# An antibody Fv against an HTH psq-type domain-containing protein

The binder covered a compact surface of its target, an HTH psq-type domain-containing protein: the end of a helix rich in charged residues, the loop that followed, and a hydrophobic patch on a later helix.

Target sequence: MAKKERYIKLDKDKVKEIADIKGVSTVTVYAALKFQTDSALAMLIRTWALSHGGKLFEEAENPYQNVVTL

Starting Fv: VH: EVQLLESGGGLVQPGGSLRLSCAASGFTFSSYDMSWVRQAPGKGLEWVSSIYSGGISTYYADSVKGRFTISRDNSKNTLYLQMNSLRAEDTAVYYCARNGGGGDENRFAMDVWGQGTTVTVSS VL: QAVLTQPASLSASPGASASLTCTLRSGISVGDYMIYWYQQKPGSPPQYLLRYDSDSYKQQGSGVPSRFSGSKDASANAGILLISGLQSEDEADYYCMIVRFSVLVFGGGTKLTVL

Co-folded model of the target and the binder:
């Protein structure tokens, strides 16, 4: 199975809200929410999102990693 | 040289209509979001409306919503403001402004302004 | 209550510094917002000076001298425009702006007099 990157799910109107607040496009916001960027701005966007109804989703990096090899 | 030139201001009675134009030159107009900002005599700045570079997304101050329509013609490098149902409080100098472009981080910095066109709403 | 509040006037001497405040309404945190600043001289349109969110996310307007700078005072819930080394040509009206809910909101402006 391919690993899935973590992301923050945030309502569309909240995405627009933080984009306006920071003076950027929603493309920039979604990139931060998908952890595709790690700038100071990206970190502020993620922090803001988690305090405004954002929900962090993480897929297990290796769902079979704890399986003992035999 | 980057320039914005407003036109279409004048004297109009309450309830009347007026269409402002803003001719842009010296830059790739279709790449920039645009705004209208007004200033009543002796007063501060008031944002009126903005339009995204693609011409679909438009935004309005509550004071003008439903009465004013912002539009653009990217083939003519021209921004418009259609003003209907005009009121005395709409009397102002109307400025055309370019929102900073060239990236996601400059969308609202109004970095180029026209000289303004005067709208007077009076009986 | 106004979203942004600026003092109506401020005076300072040539060569001194002026600190212009832009206070956000209670319930709106200055820490969240990019603060934009504009200068307007009599008979002229406004000019963009700079925008400030943090020291790592800010931008100086083209041709704007480095003696103009932005900051924030979290305890006062205010954006700050600092003008150091004041010159007579800095006498102007100064406006702050934020963007909120797809609305660009200006402060009432501060008239800076250099005496």
């Amino acid at each position: 199975m391919a690993k899935k990157e973590r992301y923050i799910k945030l309502d569309k109107d909240k995405v627009k809200e933080i984009a306006d607040i920071k003076g950027v496009s929603t493309v920039t916001v979604y990139a931060a929410l998908k952890f595709q960027t790690d700038s100071a701005l990206a970190m502020l966007i993620r922090t803001w999102a988690l305090s405004h109804g954002g929900k962090l989703f993480e897929e297990a990096e290796n769902p079979y990693q704890n399986v003992v090899t035999l | 040289e980057v320039q914005l030139l407003e036109s279409g201001g004048g004297l109009v009675q309450p309830g009347g209509s007026l269409r402002l134009s803003c001719a842009a030159s010296g830059f790739t107009f279709s790449s920039y979001d645009m705004s209208w900002v007004r200033q009543a005599p002796g007063k501060g700045l008031e944002w009126v409306s903005s339009i995204y570079s693609g011409g679909i997304s438009t935004y309005y101050a509550d004071s003008v919503k439903g009465r004013f329509t912002i539009s653009r013609d990217n083939s003519k490098n021209t921004l418009y403001l259609q003003m209907n149902s005009l009121r005395a409080e709409d009397t102002a100098v109307y400025y055309c402004a370019r929102n900073g472009g060239g990236g996601d981080e400059n969308r609202f910095a109004m970095d180029v302004w026209g000289q303004g066109t005067t709208v007077t709403v009076s009986s | 209550q106004a979203v942004l509040t600026q003092p109506a006037s401020l005076s300072a001497s040539p060569g001194a510094s002026a600190s212009l405040t832009c206070t956000l309404r209670s319930g709106i945190s200055v820490g969240d917002y990019m603060i934009y600043w504009y200068q307007q001289k009599p008979g002229s349109p406004p000019q963009y000076l700079l925008r400030y969110d943090s020291d790592s996310y800010k931008q100086q307007g083209s041709g704007v001298p480095s003696r103009f700078s932005g900051s924030k005072d979290a305890s006062a819930n205010a954006g700050i425009l600092l003008i150091s080394g004041l010159q007579s040509e800095d006498e102007a009206d100064y406006y702050c702006m934020i963007v909120r809910f797809s609305v660009l909101v200006f402060g009432g402006g501060t008239k800076l007099t250099v005496l």

Numbering is sequential along each chain; residues marked VH or VL belong to the binder, and all others to the target. The helix presented Lys16, Glu17, Asp20, Ile21 and Lys22, mostly to VL. CDR-H3 lay along the loop from Gly23 to Ser25, and Leu41, Leu44 and Trp48 formed the patch. All structures and binding outcomes were computed, not measured. Each variant was made from the best design so far, called the working design.

(1) The first variant was VH Asp104Met/VL Ser102Gly. The aspartate had hydrogen-bonded to Ser25 and Thr28, and the serine to Asp20. Set against the starting design, the variant was predicted to be a far weaker binder and could not be placed reliably on the target. Both mutations removed hydrogen-bonding side chains, a plausible cause, although their shares could not be separated.

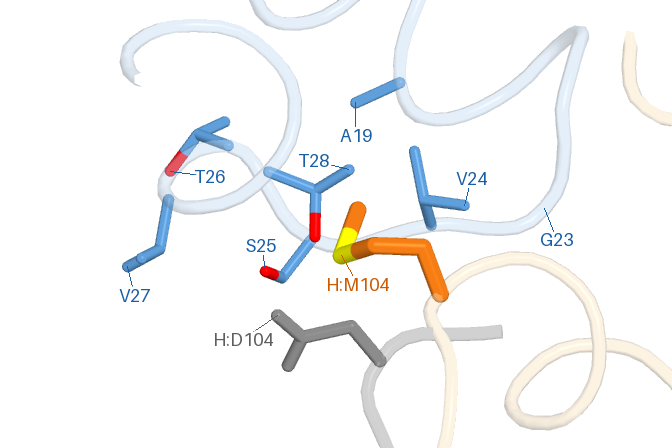
VH Asp104Met overlaid on the earlier pose near Ser25 and Thr28, with the old side chain gray, the new one orange and target residues blue. Dashes in these pictures mark polar contacts in a single prediction; a bond that most other predictions lack is treated as absent in the text.

(2) VH Ser53Arg altered a CDR-H2 residue that had no lasting contact with the target. Here predicted binding improved, and the mutation entered the working design. The arginine made no steady contact either, while VH Arg107 shifted its packing from Ser25 to Gly23. The contacts did not clearly explain the gain.

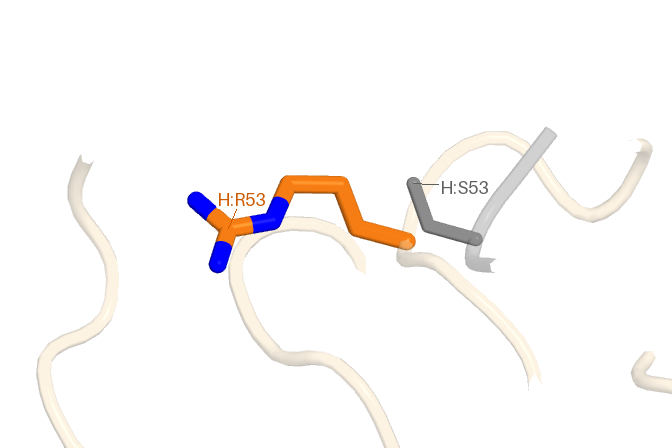
VH Ser53Arg, with no target residue near enough to be drawn.

(3) VL Ser54Arg replaced a CDR-L2 serine that grazed Leu44. In modelled binding it made the Fv superior to the working design, and it was kept. The arginine packed against Leu44 and VL Tyr57 gained contact with Lys22, although VH Tyr52 lost its hydrogen bond to Lys16. Covering the leucine with arginine's aliphatic stem perhaps outweighed the like charge of nearby Lys22.

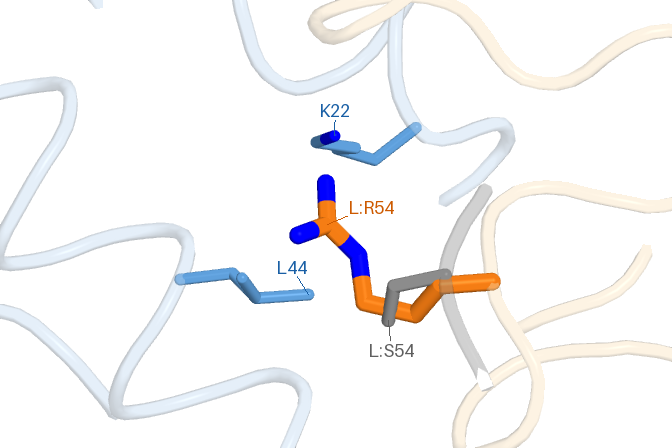
VL Ser54Arg beside Lys22 and Leu44.

(4) VL Asp32Trp/VL Tyr57Ser changed two partners of Lys22. The aspartate's backbone had hydrogen-bonded to it, while the tyrosine had bonded to the lysine's backbone and rested against Lys22 and Leu41. The variant bound far worse in the prediction, with no dependable pose. Loss of the tyrosine ring, crowding by tryptophan, or both may have been responsible.

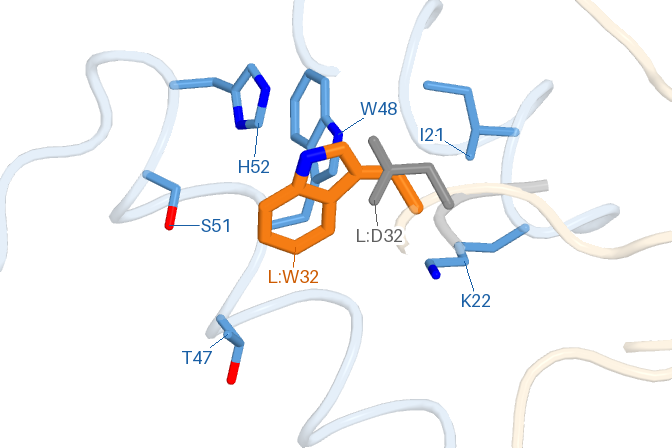
VL Asp32Trp with Ile21, Lys22 and Trp48.

(5) VH Glu105Asp shortened a CDR-H3 side chain that lay against Val24. The computed result was a binder on par with the working design, which kept its glutamate. Aspartate only brushed Gly23 and Val24, suggesting that the closer packing had contributed little.

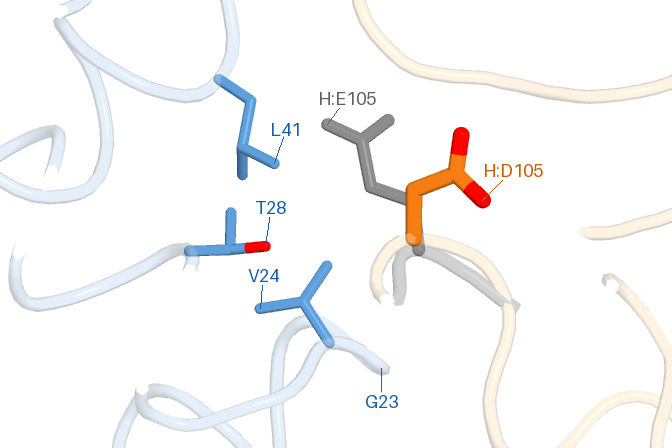
VH Glu105Asp with Gly23, Val24, Thr28 and Leu41.

(6) VL Val99Lys replaced a CDR-L3 valine packed against Asp20. With lysine installed, the Fv was expected to prove a far inferior binder, and its position became uncertain. Although lysine could in principle pair with aspartate, a long, charged side chain probably fitted poorly in the space valine had filled.

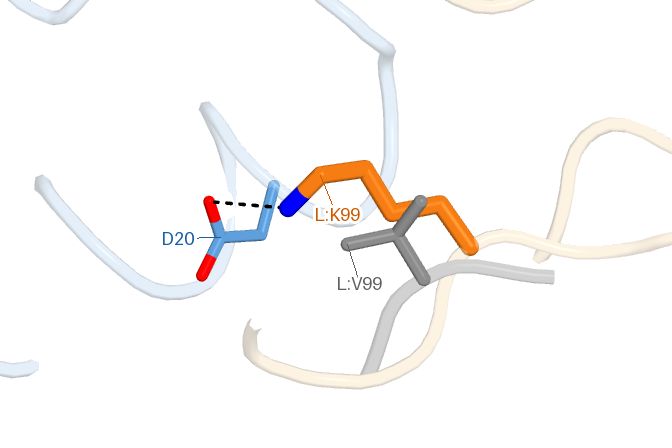
VL Val99Lys beside Asp20.

(7) VH Tyr59His/VL Tyr57Arg exchanged two tyrosines, the first in faint contact with Lys16, the second engaged with Lys22 and Leu41. Compared with the working design, this was a much weaker predicted binder, lacking a well-defined pose. The VL mutation was the likelier cause, since it put another positive charge by Lys22 in place of a well-packed ring, but it was not tested alone.

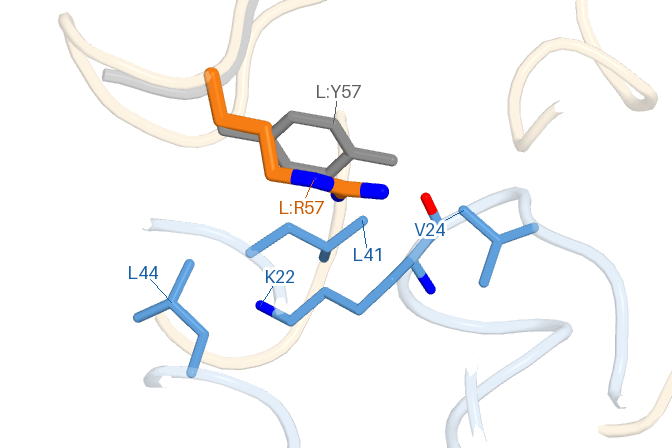
VL Tyr57Arg overlaid on the earlier pose near Lys22, Leu41 and Leu44.

(8) VL Asp32Asn/VL Ser102Asp altered the aspartate whose backbone bonded to Lys22 and the serine that held Asp20 through both backbone and side chain. Modelled binding became far worse, and no reliable complex emerged. Repulsion between the new carboxylate and Asp20 was a reasonable explanation, though the lost negative charge near Lys22 might also have mattered.

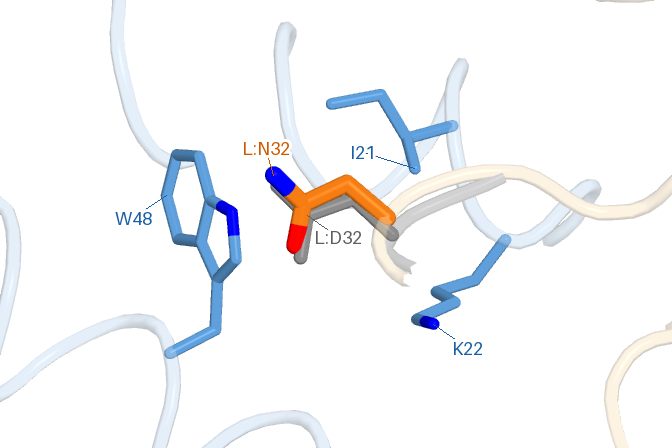
VL Asp32Asn overlaid on the earlier pose near Ile21, Lys22 and Trp48.

(9) VH Arg107Gly/VL Asp53Asn replaced an arginine that touched Val24 and shared a backbone hydrogen bond with Gly23, along with an aspartate salt-bridged to Lys22. The pair left the Fv far inferior to the working design in predicted binding. No trustworthy pose was found; either a looser CDR-H3 or the neutralized salt bridge could have accounted for this.

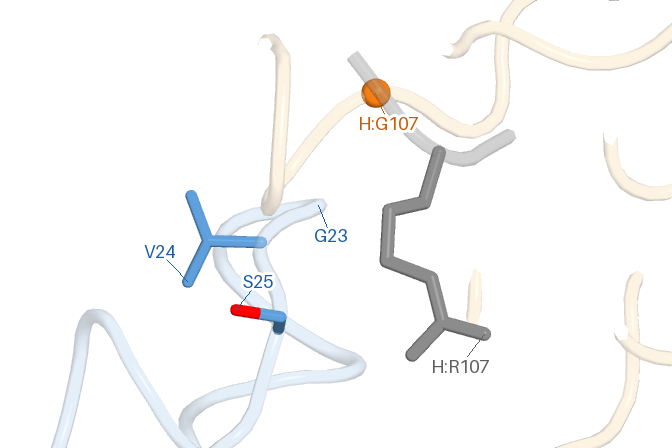
VH Arg107Gly overlaid on the earlier pose near Gly23, Val24 and Ser25.

(10) VL Phe101Tyr added a hydroxyl to the ring resting on Glu17. The variant was predicted to bind about equally and was not adopted. The tyrosine touched Glu17 and Asp20 only lightly, while VH Tyr52 regained its bond to Lys16. The site apparently accepted either ring.

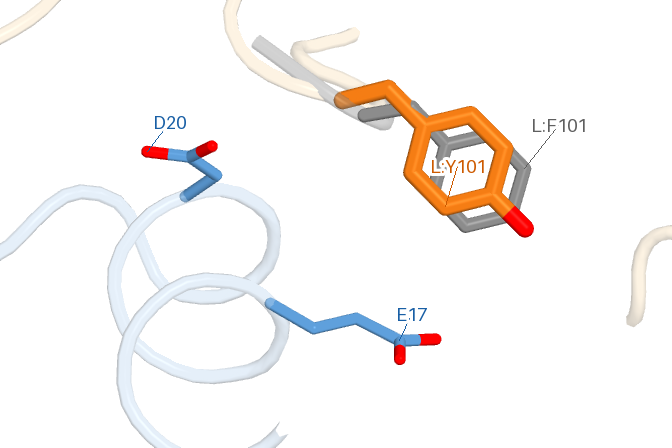
VL Phe101Tyr beside Glu17 and Asp20.

(11) VL Ser29Asn/VL Met34Leu changed CDR-L1, where the serine had no regular target partner and the methionine paired backbone to backbone with Ile21. The computed result was a better binder, and both mutations joined the working design. Leucine kept the backbone bond and packed against Lys22, while asparagine made no steady contact. VL Asp32 met Trp48 and VH Tyr52 bonded to Lys16, whereas VL Asp53 lost its packing with Lys22 but kept the salt bridge. The branched leucine may have fitted better, but neither mutation was isolated.

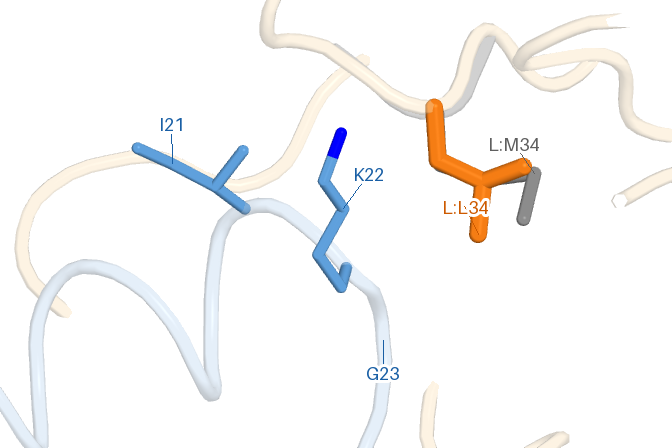
VL Met34Leu with Ile21, Lys22 and Gly23.

(12) VH Arg107Gly, now alone, removed the side chain of a residue that lay against Gly23 and Val24 and bonded to the Gly23 backbone. With it installed, the Fv was expected to be a far inferior binder, and it had no settled pose. Glycine can still form backbone hydrogen bonds, so lost packing or added flexibility was the likely cause. This mutation could by itself have explained variant 9.

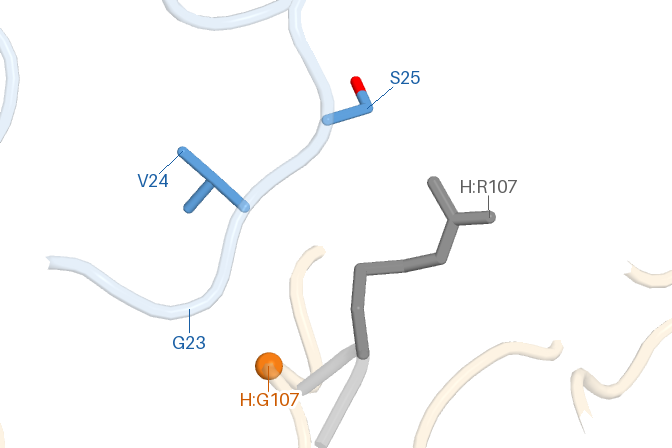
VH Arg107Gly overlaid on the earlier pose beside Gly23, Val24 and Ser25.

(13) VH Asn106Leu replaced a CDR-H3 residue that skimmed Gly23. Against the working design, the variant was a weaker predicted binder. Leucine made the same marginal contact, and the bond from VH Tyr52 to Lys16 disappeared. The hydrophobic side chain seemingly found nothing to bury itself against, though the contacts explained little.

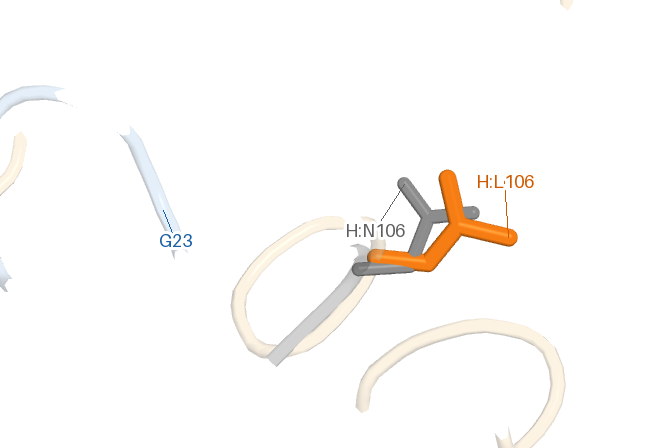
VH Asn106Leu beside Gly23.

(14) VH Asp104Leu/VL Val99Tyr changed the aspartate bonded to Ser25 and Thr28 and the valine next to Asp20. Predicted binding fell sharply, and the model gave no firm placement. Leucine could not reproduce the side-chain bond to Thr28, and tyrosine may have been too large for the valine's site; either might have sufficed.

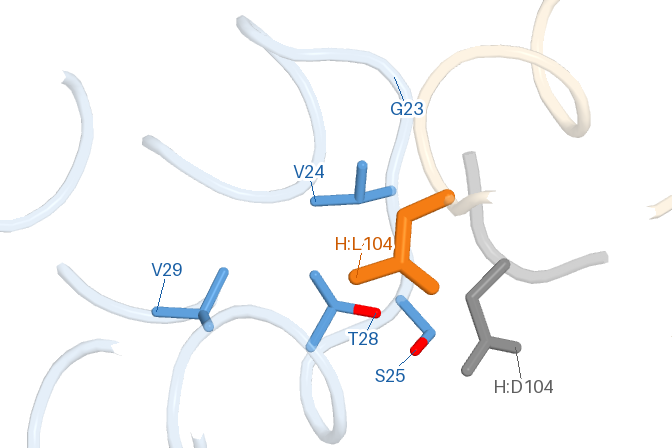
VH Asp104Leu overlaid on the earlier pose near Ser25 and Thr28.

(15) VL Phe101Arg replaced the ring lying against Glu17. In modelled binding it made the Fv far inferior to the working design. The pose shifted, the arginine only grazed Asp20, and the bonds from VH Tyr52 to Lys16 and VH Arg107 to Gly23 were lost. Since tyrosine had been tolerated, aromatic shape appeared to matter more here than complementary charge.

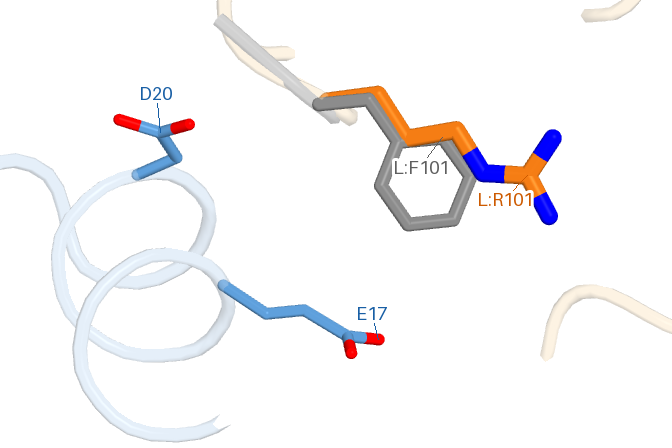
VL Phe101Arg with Glu17 and Asp20.

(16) VH Tyr59Pro/VL Tyr57Met replaced one tyrosine that brushed Lys16 and another that bonded to the Lys22 backbone while covering Lys22, Leu41 and Leu44. The variant was computed to bind far worse. Methionine retained the leucine contacts but none with Lys22, and proline made no stable contact. VH Glu105 left Leu41, while VH Phe108 reached Asp20. The lost hold on Lys22 probably mattered, although proline might also have distorted CDR-H2.

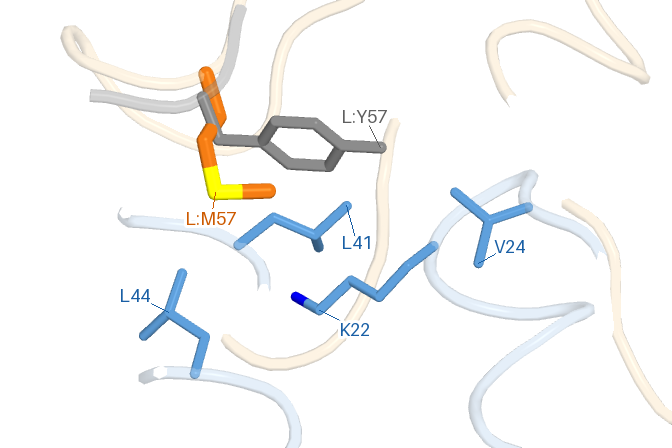
VL Tyr57Met with Lys22, Leu41 and Leu44.

The best design was variant 11, which carried VH Ser53Arg/VL Ser29Asn/VL Met34Leu/VL Ser54Arg. It was predicted to bind far better than the starting Fv, through a confidently modelled interface.

Final Fv: VH: EVQLLESGGGLVQPGGSLRLSCAASGFTFSSYDMSWVRQAPGKGLEWVSSIYRGGISTYYADSVKGRFTISRDNSKNTLYLQMNSLRAEDTAVYYCARNGGGGDENRFAMDVWGQGTTVTVSS VL: QAVLTQPASLSASPGASASLTCTLRSGINVGDYLIYWYQQKPGSPPQYLLRYDRDSYKQQGSGVPSRFSGSKDASANAGILLISGLQSEDEADYYCMIVRFSVLVFGGGTKLTVL

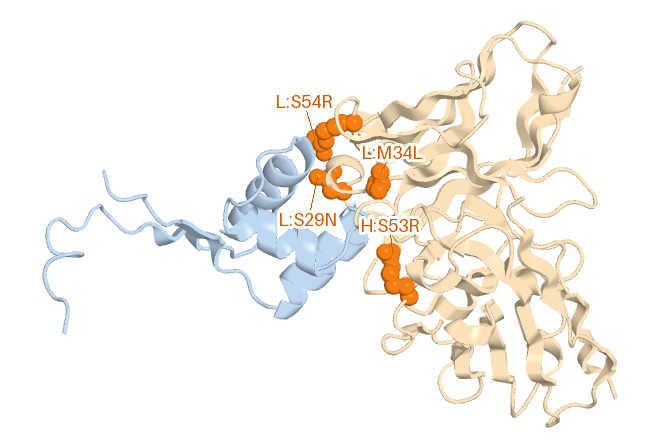
The final complex, with the target pale blue, the binder pale orange and side chains that differ from the start as orange spheres.

The predictions favored a binder that gripped the backbone where the target's helix gave way to the loop: VL Leu34 on Ile21, VL Tyr57 on Lys22, VH Arg107 on Gly23 and VH Asp104 on Ser25. Single mutations supported keeping arginine at VH 107, a compact valine at VL 99, an aromatic ring at VL 101 and asparagine over leucine at VH 106. The case for aspartate at VH 104 and VL 32, tyrosine at VL 57 and serine at VL 102 rested on paired mutations, and the worth of the VL Asp53 salt bridge remained unresolved. VH 105 accepted either acidic residue.

Predicted gains left this network intact. They accompanied added packing against Leu44 by VL Arg54 and against Lys22 by VL Leu34, as well as a noncontacting arginine at VH 53. The predictions disfavored glycine at VH 107, combinations that stripped hydrogen-bonding side chains, and positive charges at VL 99 or VL 101, despite the acidic target residues beside them.